User: The target is an OmpA-like domain-containing protein from Alphaproteobacteria: MGLFAGACQSPPPPPPASLQEPFSWVIFFDDGSVAIKDQDRQTLDQAAKWSGTLFGSPAPPVWQLCLVGHSDNTGSEASNLALSRRRGEVVKTYLVERGLPKERLAVFAVGSAKPMVATPPNTHESQNRRVELAFQRRASEEAYKAACDR

The starting design is a 70-residue minibinder: SEEEEEAERIYDKQLGKIMQIIRENLTKEQKKKRIKELQEEVKEIEKENPSAKEFAQHLKKLLKLVDEEV

How does it sit?

Expert: Binder helix 1 lies along target Pro22, Phe23, Pro60 and Trp63, with its Asp12 forming a salt bridge to target Arg137. Helix 3 follows the target helix bearing Lys49, Trp50, Thr53 and Leu54, and the loop around Pro58. All structures and binding changes here are computed, not measured.

User: What does M19F do to the binder?

Expert: The predicted effect is positive, and this becomes the parent sequence. In helix 1, Met19 touches target Pro22 and Phe23, while Phe19 touches only Pro22. Binder Tyr11 also leaves target Pro61. A rigid aromatic ring may suit the proline surface, but the contacts alone don't explain the gain.

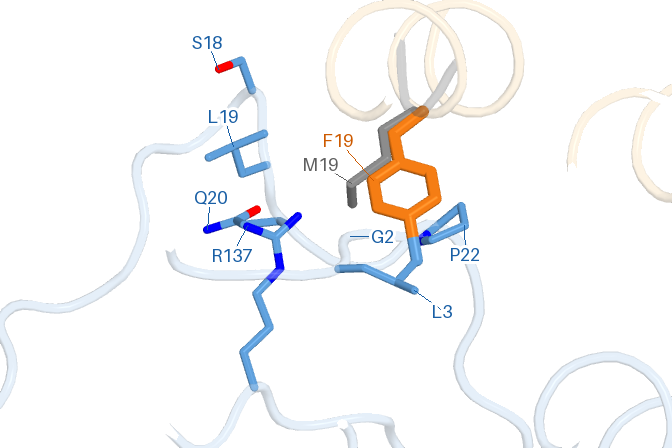
M19F near target Pro22, with the old side chain gray, the new one orange and target residues blue. Each close-up shows one of several predicted models, with close polar atoms joined by dashes; the description keeps to bonds found in a majority of the models.

User: What about F19H+V66W?

Expert: The pair is computed to be neutral, so the parent stays. His19 gives up target Pro22, while Trp66 in helix 3 keeps valine's contact with target Trp50 and reaches Pro22 too. The pose shifts, and binder Tyr11 loses a hydrogen bond to target Ser57. Gains and losses may cancel.

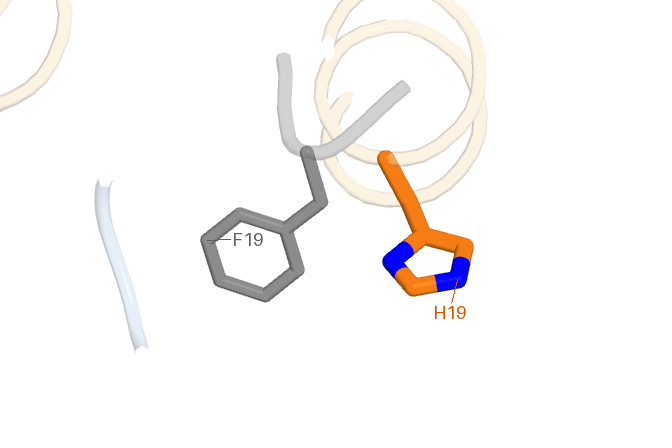
F19H, with no target residue close enough to draw.

User: And I22V?

Expert: Predicted binding is essentially unchanged, and the parent is kept. Ile22 in helix 1 rests against target Pro22, Phe23 and Trp50, whereas the shorter valine has no lasting contact. A new hydrogen bond from binder Glu69 to Trp50 might compensate.

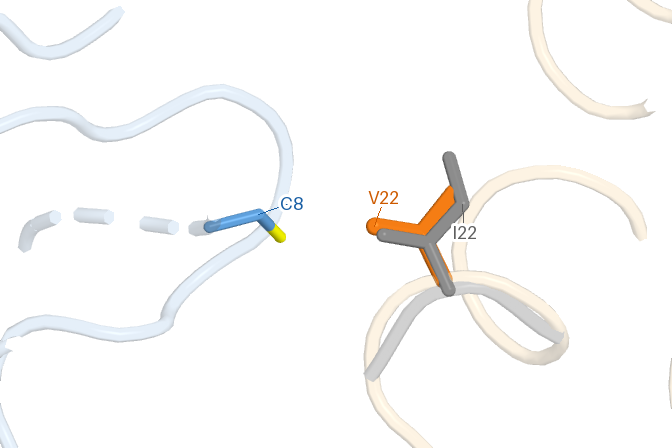
I22V, with target Cys8.

User: How does L65D fare?

Expert: This mutant is expected to be a weaker binder. Leu65 in helix 3 lies against target Lys49, Trp50 and Thr53, and with aspartate the model cannot place the binder reliably. Despite the nearby lysine, this spot probably needs nonpolar surface more than a negative charge.

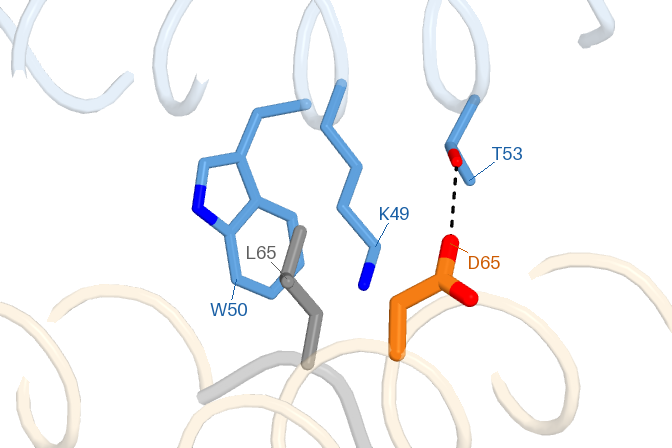
L65D beside target Lys49, Trp50 and Thr53.

User: What happens with L15A+F19Y?

Expert: The predicted effect is strongly negative. In the parent, Leu15 only grazes target Trp63 and Phe19 meets Pro22; the mutant has no dependable pose. Alanine removes nonpolar bulk from helix 1 and tyrosine adds a hydroxyl that may be hard to accommodate, but their effects can't be separated.

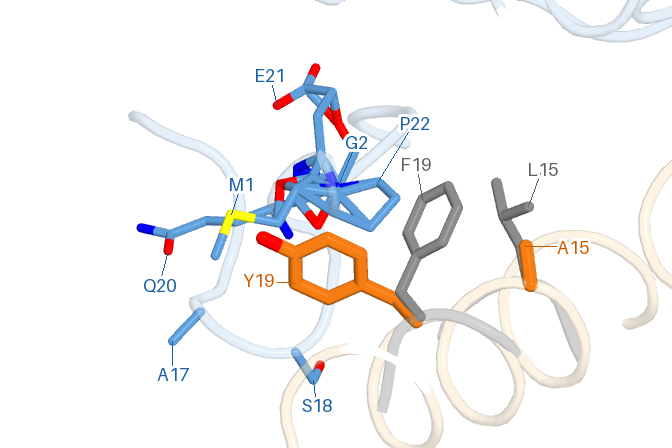
L15A+F19Y laid onto the parent's pose, near target Ser18, Glu21 and Pro22.

User: Does E54A change anything?

Expert: It is computed to make little difference, and is not carried forward. At this helix 3 position, glutamate and alanine both touch target Pro58, which suggests that the contact needs neither the charge nor the length.

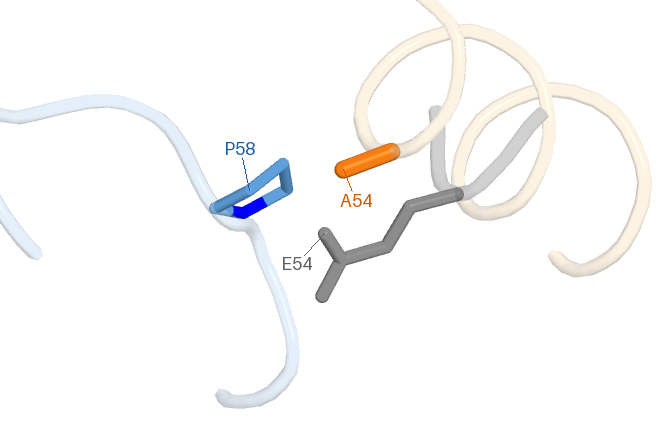
E54A next to target Pro58.

User: What about L65E?

Expert: It is computed to be highly unfavorable. Leucine's packing against target Lys49, Trp50 and Thr53 gives way to an uncertain pose. Glutamate's extra reach over aspartate is no help, consistent with an acid being a poor cover for the tryptophan's edge of the site.

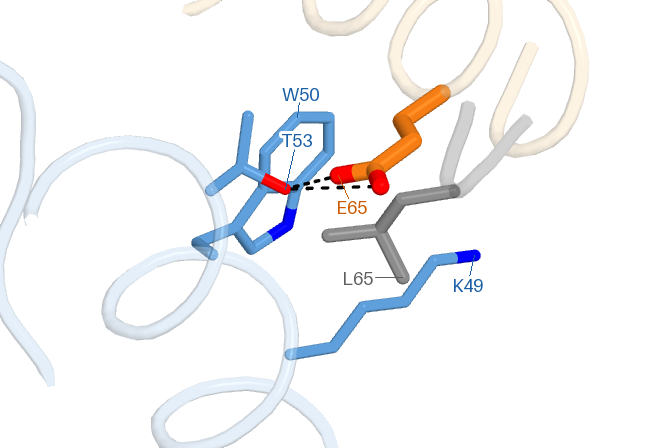
L65E beside target Lys49, Trp50 and Thr53.

User: And Y11M?

Expert: The mutant is expected to be a much weaker binder. Tyr11 in helix 1 hydrogen bonds to target Ser57 and leans on Ala59. Methionine has neither the ring nor the hydroxyl, and no reliable pose emerges, so tyrosine may help position the binder on this loop.

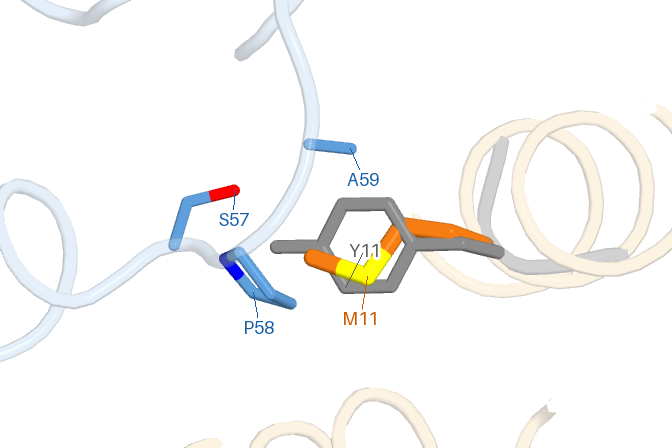
Y11M laid onto the parent's pose, by target Ser57, Pro58 and Ala59.

User: What does F55H do?

Expert: The change is computed to be favorable and joins M19F in the parent sequence. Phe55 in helix 3 contacts target Pro58 and Ala59; histidine keeps only Pro58. The pose shifts, and binder Tyr11 now reaches Pro58 as well. The smaller, more polar ring may let the loop settle better between the binder's helices.

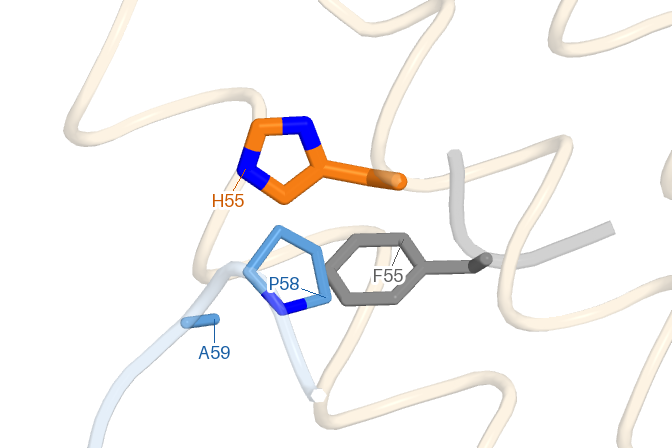
F55H beside target Pro58 and Ala59.

User: How about H58N?

Expert: Here the predicted effect is negative. Binder His58, in helix 3, hydrogen bonds to the backbone of target Thr53 and Ser57 and nestles against Gly56, Ser57 and Pro58. Asparagine retains only the Thr53 bond. Binder Tyr11 also loses target Pro58, and Glu68 its salt bridge to target Lys49. The imidazole seems to supply both the span and the flat surface this helix end needs.

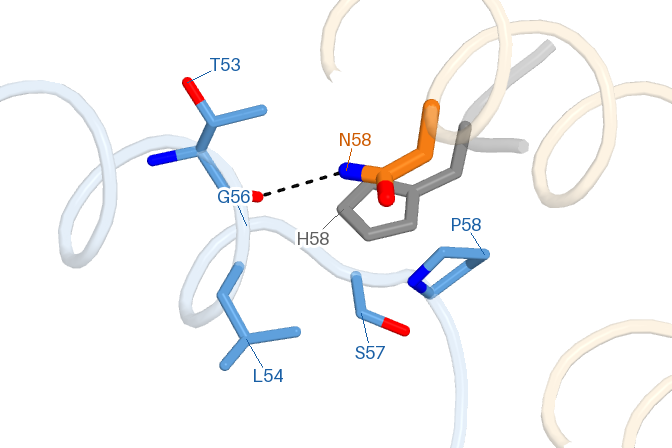
H58N among target Thr53, Gly56, Ser57 and Pro58.

User: What comes of I22H?

Expert: A weaker binder is expected. In the current parent, Ile22 touches target Pro22; histidine meets Phe23 and Trp50 instead. Binder Leu62 and Glu69 gain contacts with Trp50, while Leu65 loses target Thr53. The contacts don't explain the decline, though with valine tolerated, this nonpolar patch may prefer an aliphatic side chain to a polar ring.

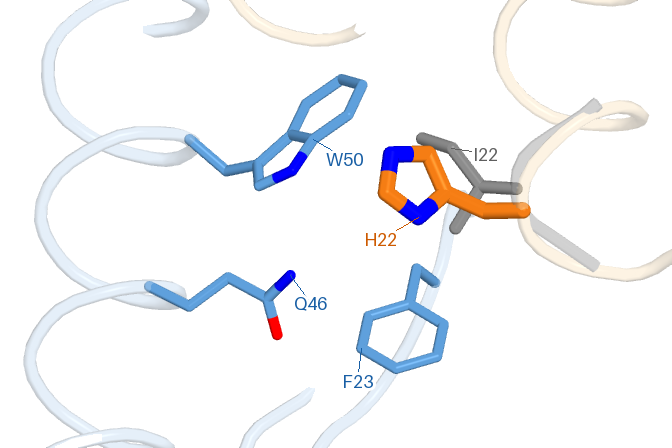
I22H near target Phe23, Gln46 and Trp50.

User: And K33Q?

Expert: The predicted effect is neutral, leaving the parent as it is. Position 33 is in binder helix 2, where neither lysine nor glutamine makes a persistent target contact.

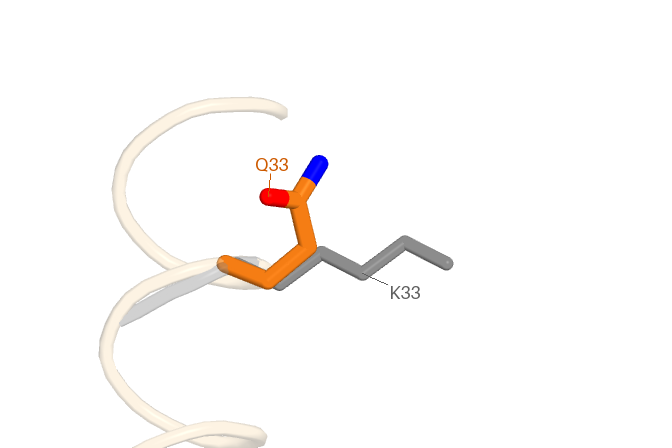
K33Q, with no target residue near enough to show.

User: What about E8N+V66A?

Expert: This mutant is expected to be a stronger binder, and both mutations enter the parent sequence. In helix 1, Glu8 touches target Pro60, whereas Asn8 touches Ala59. Ala66 keeps valine's contact with target Trp50. Binder Tyr11, Phe19 and Leu62 gain packing with target Ser57, Leu54 and Trp50, respectively, though Leu65 loses target Thr53 and Glu68 its salt bridge. Smaller side chains may allow a closer fit, but neither mutation can be credited alone.

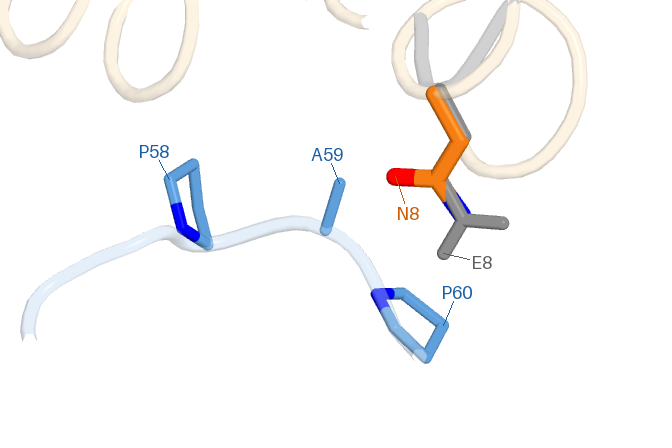
E8N near target Pro58, Ala59 and Pro60.

User: How does Y11W fare?

Expert: It is computed to be unfavorable. Tyr11 hydrogen bonds to target Ser57 and lies along Ser57, Pro58 and Ala59. Tryptophan spreads to target Leu54 and Trp63 but loses the hydrogen bond and Pro58. Binder His58 also leaves target Gly56, and Glu69 loses its salt bridge to target Lys49. A larger ring apparently cannot replace tyrosine's particular fit.

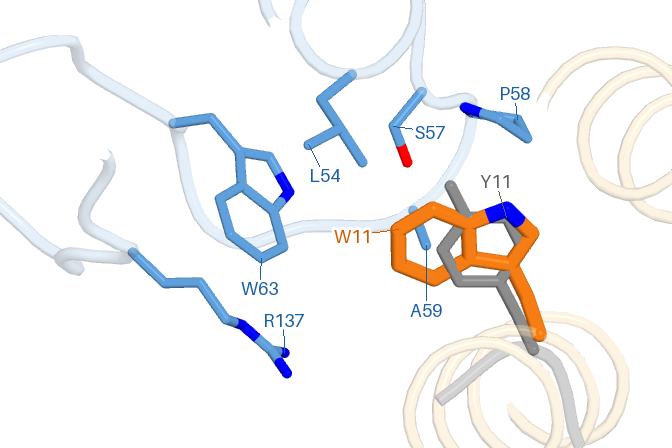
Y11W among target Leu54, Ser57, Ala59 and Trp63.

User: What does F19L+L62M do?

Expert: Expected binding is about the same, so the parent stands. Phe19 by now contacts target Pro22, Leu54 and Trp63; in a shifted pose, Leu19 meets Trp50 and Phe135. Met62 in helix 3 preserves leucine's contacts with target Trp50, Thr53 and Leu54. Both replacements are hydrophobic, which may let the interface repack at little cost.

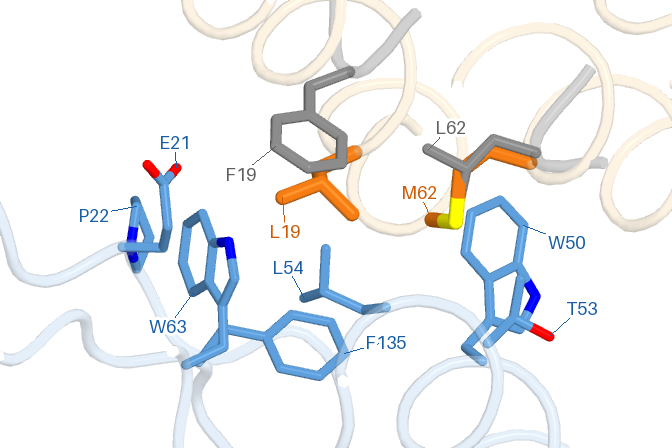
F19L+L62M near target Pro22, Trp50, Leu54 and Phe135.

User: And Y11D?

Expert: Its predicted effect is negative. Aspartate holds no steady target contact, giving up tyrosine's hydrogen bond to target Ser57 and its packing along the loop, and binder Asn8 loses target Ala59. Like methionine and tryptophan, it lacks the ring-mounted hydroxyl that seems to suit this spot.

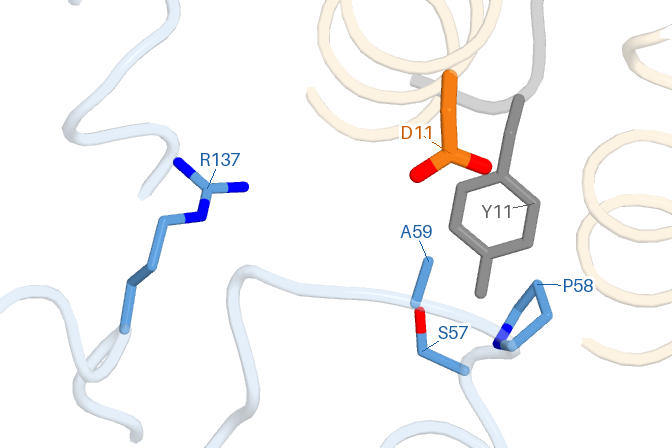
Y11D near target Ser57, Pro58, Ala59 and Arg137.

User: Which design comes out best overall?

Expert: The one carrying E8N+M19F+F55H+V66A, which has a confidently modelled interface and is expected to be a much stronger binder than the start: SEEEEEANRIYDKQLGKIFQIIRENLTKEQKKKRIKELQEEVKEIEKENPSAKEHAQHLKKLLKLADEEV

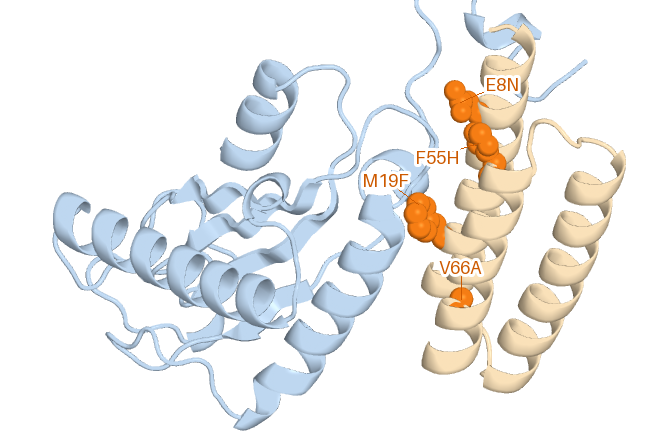
The final complex, target pale blue and binder pale orange, with side chains that differ from the start as orange spheres.

User: So what does this target want from a binder?

Expert: The predictions favor rings that can hydrogen bond along the target's Thr53 to Ala59 stretch: binder Tyr11 for Ser57, and binder His58 for the backbone. Histidine is also preferred to phenylalanine at binder position 55, beside target Pro58.

Around target Pro22, Trp50 and Leu54, they favor nonpolar side chains: binder Leu65, leucine or perhaps methionine at 62, isoleucine or valine at 22, and phenylalanine over methionine at 19. Asn8 and Ala66 are favorable as a pair. Binder Asp12 and Glu69 form salt bridges with target Arg137 and Lys49, though their value is untested, while positions 33 and 54 tolerate the changes tried.

The predictions argue against acids at binder position 65, histidine at 22, asparagine at 58, the L15A+F19Y combination, and replacing Tyr11, even with a larger aromatic ring.